Scientist: One serine at the end of a helix meets two antibody loops at once on this target, a bacterial peptidoglycan binding-like domain-containing protein. Here are the sequences, numbered sequentially along each chain.

Target: MSAYEHNSDKFGYLNLEDFEHVQKALSELGFDPGKIDGKDGPNTQKAVREFQASASIKIDGIVGPQTRQSLVEELDRRSQDEAAS

Starting antibody Fv: VH: EVQLVESGGVVVQPGGSLRLSCAASGFTISKHNMSWVRQAPGKGLEWVSLITVVLGKTYYADSVKGRFTISRDNSKNSLYLQMSSLRAEDTALYYCASTYYYEKDGILVMEEVWGKGTTVTVSS VL: DIQMTQSPSSLSASVGDRVTITCQASQVIEDRLNWYQQKPGKAPKLLIYDASILQTGVPSRFSGSGSGTDFTFTISSLQPEDIATYYCQQMFDLPRTFGPGTKVDIK

Backbone model:
């Protein structure tokens, strides 16, 4: 099991080792990556920077370990908020 | 139009507790990282606390950690700072600030809004 | 914590003079540095973010440069309304530490 896996009823299964899944995660969280194609284009870099700013982590447009972890944690948090209501 | 208004600053005894409020108008705080910054009389700016949009994580300066709690209530469009175990060195003007990022024409734009502050005096 | 220093702590200059303020970080912060102006009795005002990007509505006489650990803030032609204290703030890491400030006065 990867450290960057998420599974929930709300978002389904995502493994953020897969860049296409990173793009899908960004989109689900409201950060539009453009085309979800597994390619790190300008729209995906923009979405990554906006996510990083909103998470108060390094804003470099690079999907590294900290960004992957933050994405998983936010997916987890939002799926738990829905269940609690 | 766009503004932040702090309130709740009073004179309080050492060891006391106090809650500061910051009400936003002209925008919704749910998409903004929100912070508290303070300035003791005649001194420079000191960053105090932050609550993030993503993860809702809270961060504190070492000088207030364990004594202050930042929180937000998106339904009231308001930010709070709960202060306890107040000390004389906490005497300051407390500012609320919001930070929002967006891209325009390939540039990441940063916008900040600051309130006018509310004064906390910790005195015997 | 990232320590920020500013130099000088205060200065006096004539209207029309070029004013330069420096800010140093205790570790590399890339270009993640803001400059603020604070006039007496007022809240701080963001002038420059990301070391060199001028905030909307800020006069072009203000500029910033630098990256890494060494940063410079410049007023190309000092005006009477520029009397204020100027602060740098690093935005690279938490806590978001401020410099101690530089007080600018007119001779």
């Amino acid at each position: 099991m990867s450290a960057y896996e998420h599974n929930s009823d709300k978002f389904g299964y995502l493994n953020l080792e897969d860049f296409e899944h990173v793009q899908k995660a960004l989109s689900e969280l409201g950060f539009d990556p453009g085309k979800i194609d597994g390619k790190d284009g300008p729209n995906t870099q923009k979405a990554v920077r906006e996510f990083q700013a909103s998470a108060s982590i390094k804003i470099d447009g690079i999907v590294g370990p900290q960004t992957r972890q933050s994405l998983v944690e936010e997916l987890d948090r939002r799926s738990q908020d829905e269940a609690a209501s | 139009e766009v503004q932040l208004v702090e309130s709740g600053g009073v004179v309080v005894q050492p060891g006391g507790s106090l809650r500061l409020s910051c009400a936003a108008s002209g925008f919704t705080i749910s998409k903004h990282n929100m912070s508290w910054v303070r300035q003791a009389p005649g001194k420079g700016l000191e960053w105090v606390s932050l609550i993030t949009v993503v993860l809702g994580k809270t961060y504190y300066a070492d000088s207030v950690k364990g004594r202050f709690t930042i929180s937000r209530d998106n339904s009231k469009n308001s930010l709070y700072l709960q202060m306890s175990s107040l000390r004389a060195e906490d005497t300051a003007l407390y500012y609320c600030a919001s930070t929002y990022y967006y891209e325009k024409d390939g540039i990441l734009v940063m916008e900040e809004v600051w309130g006018k502050g509310t004064t906390v005096t910790v005195s015997s | 914590d990232i320590q920020m220093t500013q130099s000088p702590s205060s200065l006096s200059a004539s209207v029309g003079d070029r004013v330069t303020i420096t800010c140093q970080a205790s570790q590399v912060i890339e270009d993640r540095l803001n400059w603020y102006q604070q006039k007496p009795g007022k809240a701080p005002k963001l002038l420059i973010y990301d070391a060199s990007i001028l905030q909307t509505g800020v006069p072009s006489r203000f500029s910033g440069s630098g990256s890494g650990t060494d940063f410079t803030f410049t007023i190309s032609s000092l005006q009477p309304e520029d009397i204020a204290t100027y602060y740098c703030q690093q935005m690279f890491d938490l806590p978001r530490t401020f410099g101690p400030g530089t007080k600018v006065d007119i001779k």

How does the antibody sit?

Colleague: All structures and binding outcomes here are computed, not measured. That serine, target S54, forms backbone hydrogen bonds with heavy-chain V53 and V54 in CDR-H2 and touches heavy-chain N33 in CDR-H1. CDR-H3 lies along the same helix, and light-chain E30 makes a salt bridge with target K58. Each trial modifies the reference, our best design so far, and its swaps stay only if it ranks better.

Scientist: What does heavy-chain L108I, in CDR-H3, do?

Colleague: Predicted binding is weaker. The leucine only grazes target I59, and with isoleucine the complex cannot be placed reliably. Branching nearer the backbone may disturb the loop, but that is an inference.

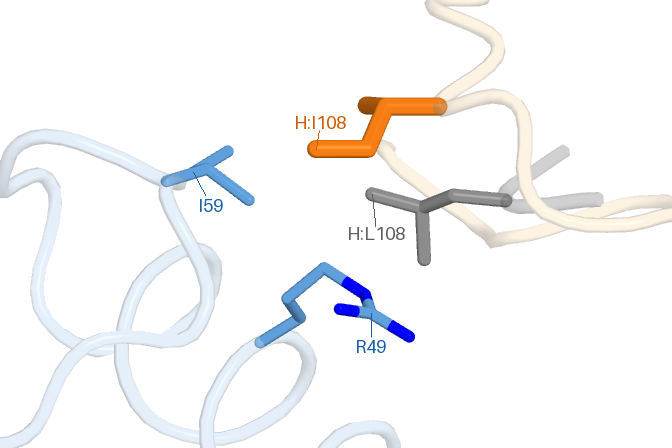
Heavy-chain L108I near target R49 and I59, with the old side chain gray, the new one orange and target residues blue. Only one of the repeated predictions is pictured each time, with dashes for its possible hydrogen bonds; the text counts only contacts that most of the models share.

Scientist: And heavy-chain E103V, in the same loop?

Colleague: That is a predicted gain, and it becomes the reference. Glutamate makes a salt bridge with target R49. Valine gives that up, keeps the K46 contact and the backbone hydrogen bond to E50, and now rests against E50. Heavy-chain G106 also gains a backbone hydrogen bond to R49. A small, neutral side chain may let the loop settle closer beside acidic E50.

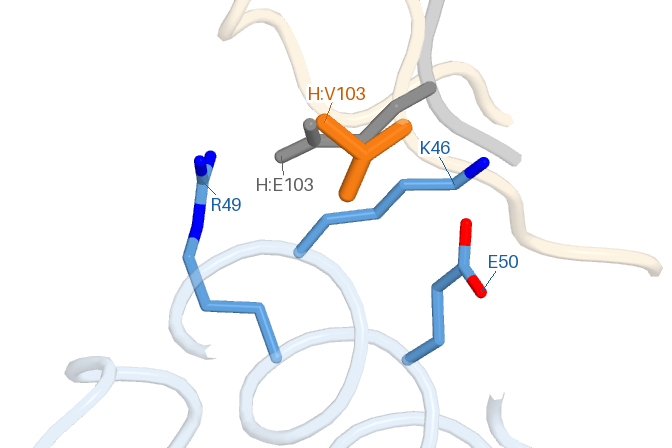
Heavy-chain E103V with target K46, R49 and E50.

Scientist: What about heavy-chain N33L in CDR-H1 with G56N in CDR-H2?

Colleague: Predicted binding is much stronger, so both carry forward. Heavy-chain N33 hydrogen-bonds to target S56 and the A53 backbone, whereas leucine merely brushes that stretch. Heavy-chain position 56 skims target R77 either way. Heavy-chain V103 gains a backbone hydrogen bond to target K46, but the contacts hardly explain so large a gain, and neither swap is isolated.

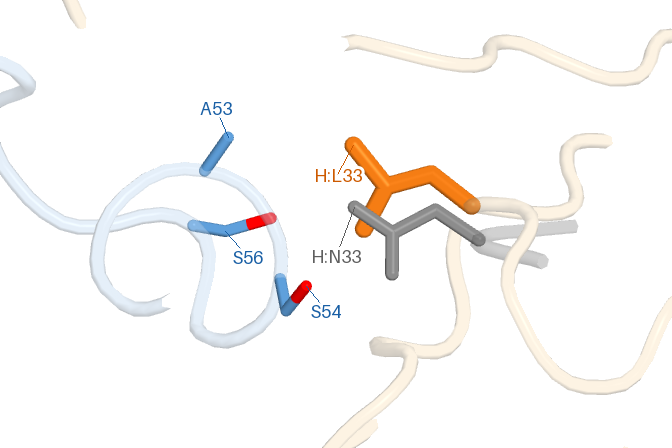
Heavy-chain N33L with target A53, S54 and S56.

Scientist: How do heavy-chain L55Q in CDR-H2 and Y101F in CDR-H3 fare?

Colleague: They rank worse. Leucine lies across target S70, E73 and E74. Glutamine adds a hydrogen bond to E73 and keeps the backbone bond to E74, but no longer nestles against E74. Phenylalanine retains tyrosine's contact with target A53 and loses I59. Either loss of packing could matter.

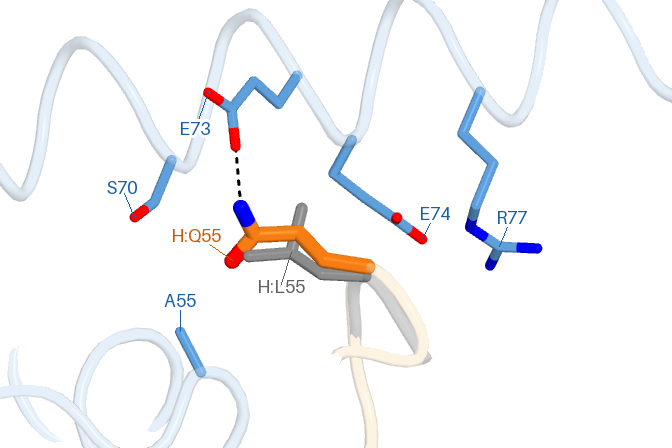
Heavy-chain L55Q with target A55, S70, E73, E74 and R77.

Scientist: Suppose heavy-chain Y101F comes with L108D.

Colleague: That is a large predicted loss, with no dependable binding pose. In the reference, both residues lean on target I59. A charged aspartate plausibly suits that nonpolar surface poorly, though the swaps are not separated.

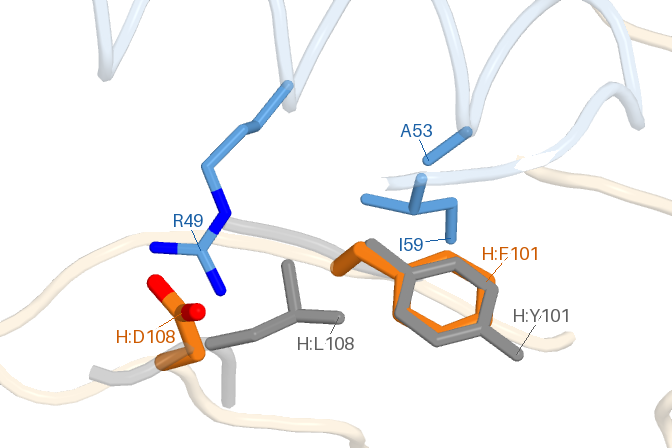
Heavy-chain Y101F and L108D, overlaid on the earlier pose, with target R49, A53 and I59.

Scientist: And heavy-chain Y101F with light-chain R32Q, in CDR-L1?

Colleague: This pair is predicted to improve binding and joins the reference. The ring still touches target A53 and I59 without its hydroxyl, and neither light-chain residue has a lasting target contact. The gain is unexplained, but phenylalanine is evidently tolerated.

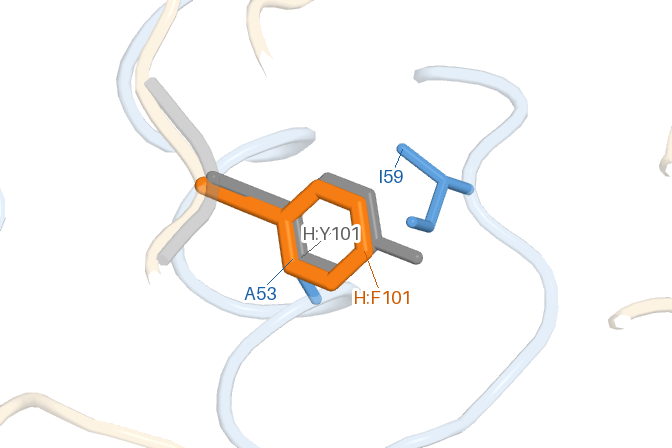
Heavy-chain Y101F with target A53 and I59.

Scientist: What happens with heavy-chain V103L and light-chain L94H, in CDR-L3?

Colleague: Predicted binding weakens. Histidine turns a faint contact with target S56 into packing and a hydrogen bond, and heavy-chain L33 and light-chain R96 also engage S56. However, the new leucine, while still touching target K46 and R49, loses valine's backbone bonds to K46 and E50. The heavy-chain G106 bond to R49 goes too. The longer side chain may displace CDR-H3.

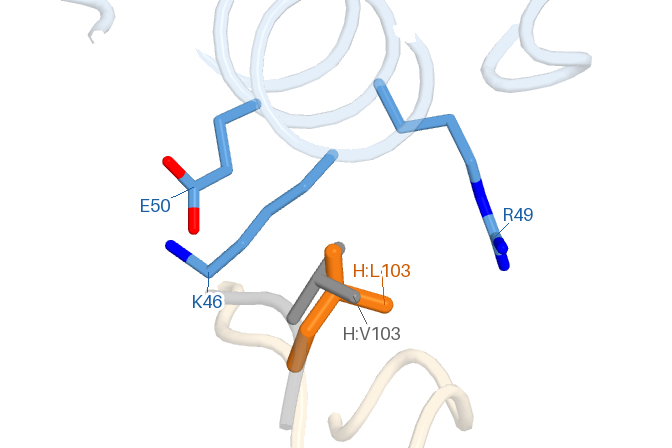
Heavy-chain V103L with target K46, R49 and E50.

Scientist: What of heavy-chain L50W in CDR-H2 with G106Y in CDR-H3?

Colleague: The design ranks worse. Tryptophan hydrogen-bonds to target S56, which leucine scarcely reaches. Tyrosine keeps glycine's backbone bond to target R49 and adds contact with P42. These additions do not explain a loss, though the bulk might strain the loops.

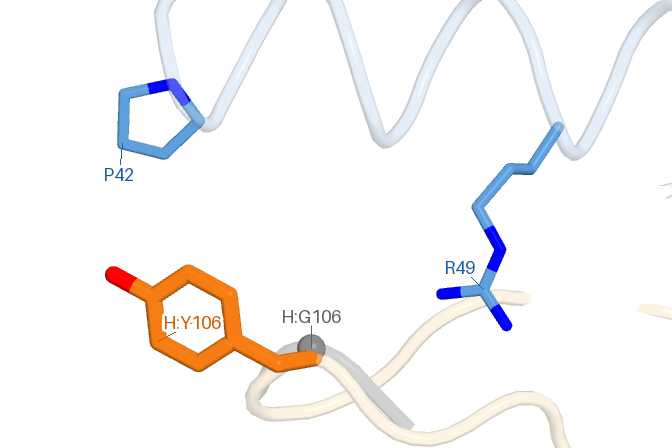
Heavy-chain G106Y with target P42 and R49.

Scientist: How about heavy-chain L55P with light-chain L94S?

Colleague: Predicted binding is much weaker. Proline only skims target E74 and R77, losing leucine's packing and, having no amide hydrogen, its backbone bond to E74. The light-chain serine drifts from target S56. Heavy-chain L33 gains contact with target S54, but heavy-chain V54 loses A55 and V103 loses its bond to K46. Proline is the likelier cause, though it is not isolated.

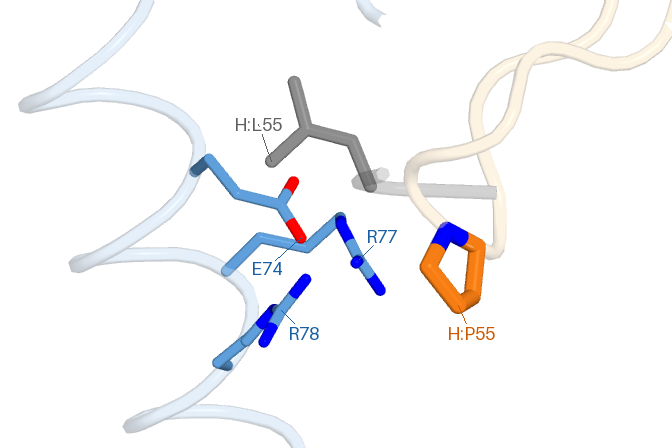
Heavy-chain L55P with target E74, R77 and R78, the old binder overlaid on the new pose.

Scientist: And heavy-chain V54I with L108Y?

Colleague: They rank far worse, and the pose becomes uncertain. The valine fills a pocket of target F31, F51, S54, A55 and E74, while the leucine covers I59. Both replacements are larger, so either could crowd its site.

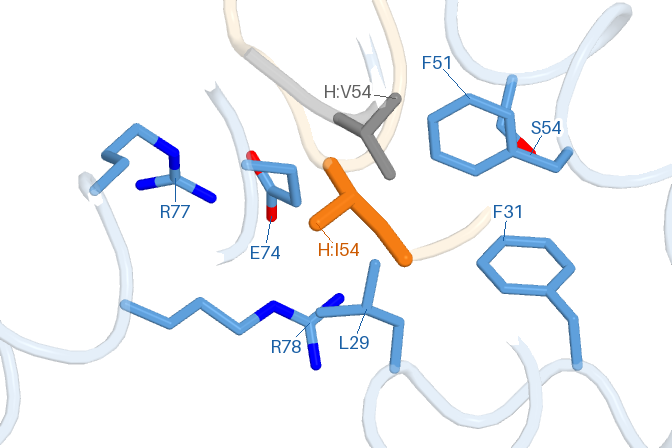
Heavy-chain V54I, overlaid on the earlier pose, with target L29, F31, F51, S54, E74, R77 and R78.

Scientist: What does heavy-chain L55D do alone?

Colleague: It is predicted to impair binding severely, leaving no trustworthy pose. Aspartate would put a negative charge where leucine lies against target E73 and E74. Repulsion and lost nonpolar packing are plausible reasons.

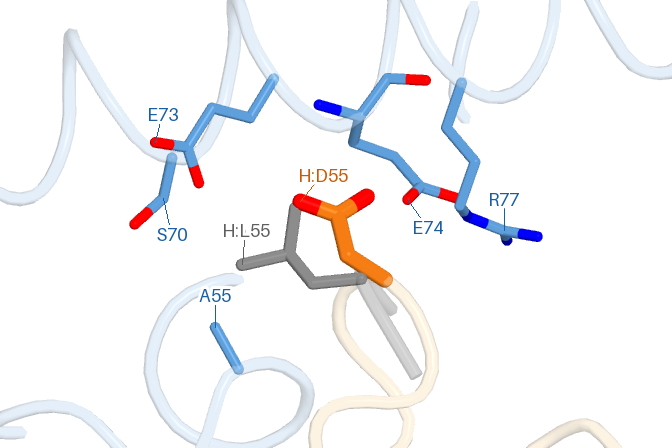
Heavy-chain L55D, overlaid on the earlier pose, with target A55, S70, E73, E74 and R77.

Scientist: What if heavy-chain V54N accompanies L55Q?

Colleague: The predicted loss is large, and the complex has no reliable placement. Both nonpolar side chains become amides. Asparagine would probably find few hydrogen-bond partners beside target F31 and F51, although glutamine may share the blame.

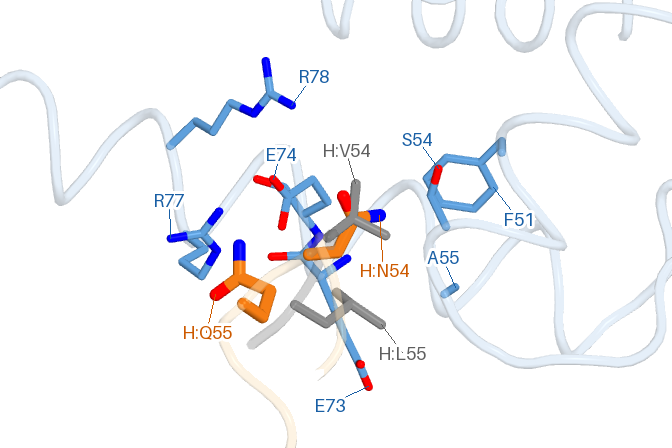
Heavy-chain V54N and L55Q, overlaid on the earlier pose, with target F51, S54, A55, E73, E74, R77 and R78.

Scientist: Where do heavy-chain V103I and G106D land?

Colleague: They rank far worse. Isoleucine touches target K46, R49 and E50, keeping the backbone bond to E50 but losing the one to K46. Aspartate retains glycine's backbone bond to R49 without forming a salt bridge. These modest changes do not account for the size of the drop.

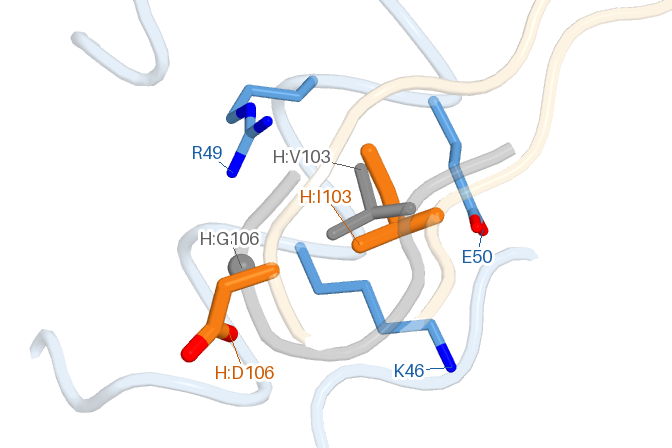
Heavy-chain V103I and G106D with target K46, R49 and E50.

Scientist: And heavy-chain L108I with light-chain L94R?

Colleague: Predicted binding falls sharply. Isoleucine keeps target I59 and adds R49. Arginine hydrogen-bonds to target S56, including its backbone, where leucine hardly reaches, and light-chain R96 bonds to S56 too. The contacts offer no explanation, though L108I also ranks worse alone in the starting design.

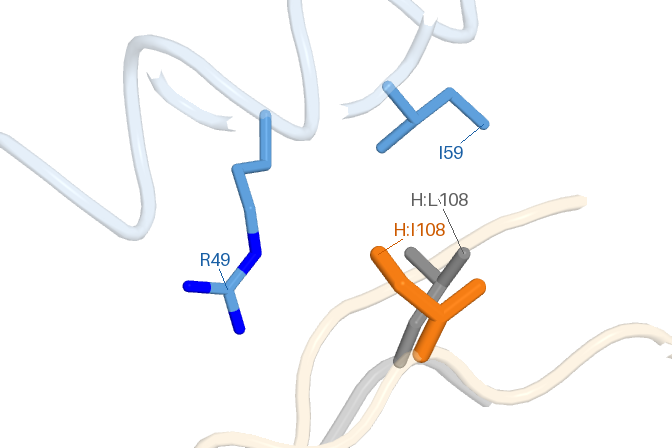
Heavy-chain L108I with target R49 and I59.

Scientist: What about heavy-chain V53T, in CDR-H2?

Colleague: It brings a large predicted loss. Threonine preserves valine's packing and backbone bond with target S54, and light-chain R96 gains a bond to target S56. Since the shapes are similar, the hydroxyl may be unwelcome, but the contacts do not show why.

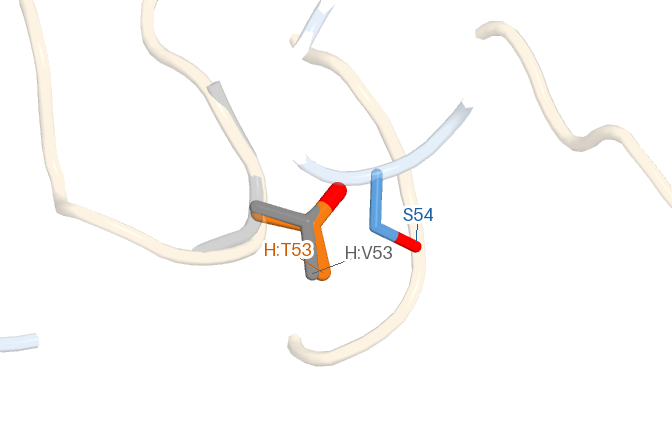
Heavy-chain V53T with target S54.

Scientist: How do heavy-chain N56L and light-chain L94F compare?

Colleague: Predicted binding is stronger, and both enter the reference. Leucine settles against target R77 and phenylalanine against target S56, where the old residues only make glancing contact. Arginine's stem offers nonpolar surface, so better packing is a reasonable explanation, with the credit undivided.

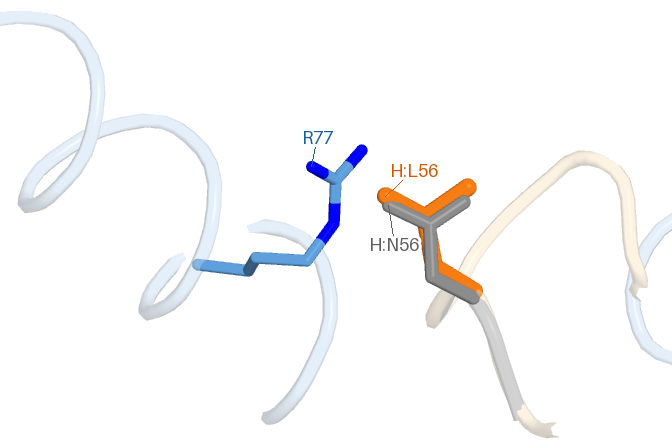
Heavy-chain N56L with target R77.

Scientist: And heavy-chain V53L with V103E?

Colleague: The pair ranks far worse. Leucine keeps valine's contacts with target S54. Glutamate restores the R49 salt bridge but loses the backbone bonds to K46 and E50. Heavy-chain G106 releases target R49, and light-chain F94 leaves target S56, although light-chain R96 bonds to it. This fits the earlier preference for valine over glutamate, but V53L may contribute.

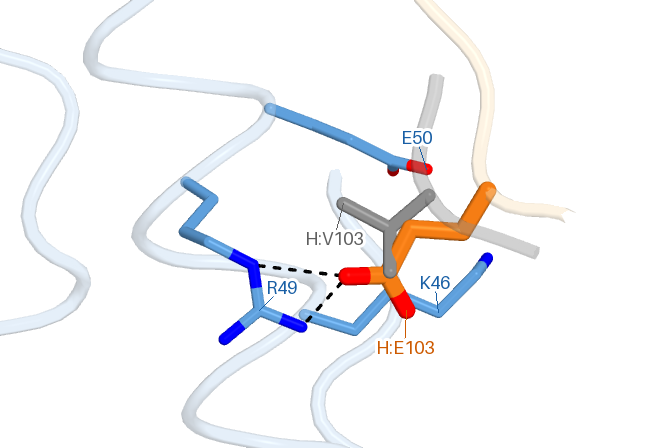
Heavy-chain V103E with target K46, R49 and E50.

Scientist: Which design is best overall?

Colleague: The one carrying heavy-chain N33L, G56L, Y101F and E103V with light-chain R32Q and L94F. Its modelled interface is confident, and predicted binding is much stronger than at the start.

Final design: VH: EVQLVESGGVVVQPGGSLRLSCAASGFTISKHLMSWVRQAPGKGLEWVSLITVVLLKTYYADSVKGRFTISRDNSKNSLYLQMSSLRAEDTALYYCASTYFYVKDGILVMEEVWGKGTTVTVSS VL: DIQMTQSPSSLSASVGDRVTITCQASQVIEDQLNWYQQKPGKAPKLLIYDASILQTGVPSRFSGSGSGTDFTFTISSLQPEDIATYYCQQMFDFPRTFGPGTKVDIK

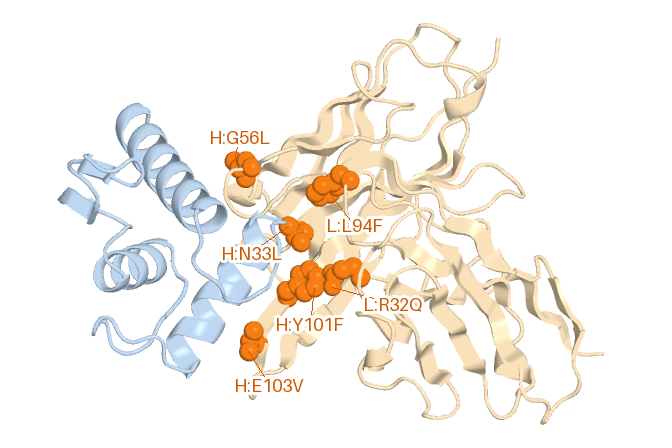
The final complex, with the target pale blue, the binder pale orange and side chains that differ from the start as orange spheres.

Scientist: So what does this target want from a binder?

Colleague: The predictions favor compact nonpolar side chains supporting backbone hydrogen bonds. In CDR-H2, that means heavy-chain V53 and V54 pairing with target S54, with V54 in the pocket by F31 and F51. Heavy-chain L55 covers target E73 and E74, and L56 meets R77. In CDR-H3, they favor V103 and G106 along target K46, R49 and E50, an aromatic ring at 101 against A53, and L108 on I59. Light-chain F94 rests on target S56, while salt bridges persist from heavy-chain K57 to target E73 and light-chain E30 to target K58.

They disfavor aspartate at heavy-chain 55, threonine at 53, isoleucine at 108 and glutamate at 103. Less certainly, because the swaps come in pairs, they also disfavor proline at heavy-chain 55, larger or polar residues at 54, and extra bulk at 103 and 106. Added hydrogen bonds to target S56 repeatedly accompany weaker predicted binding, so they are a poor goal on their own.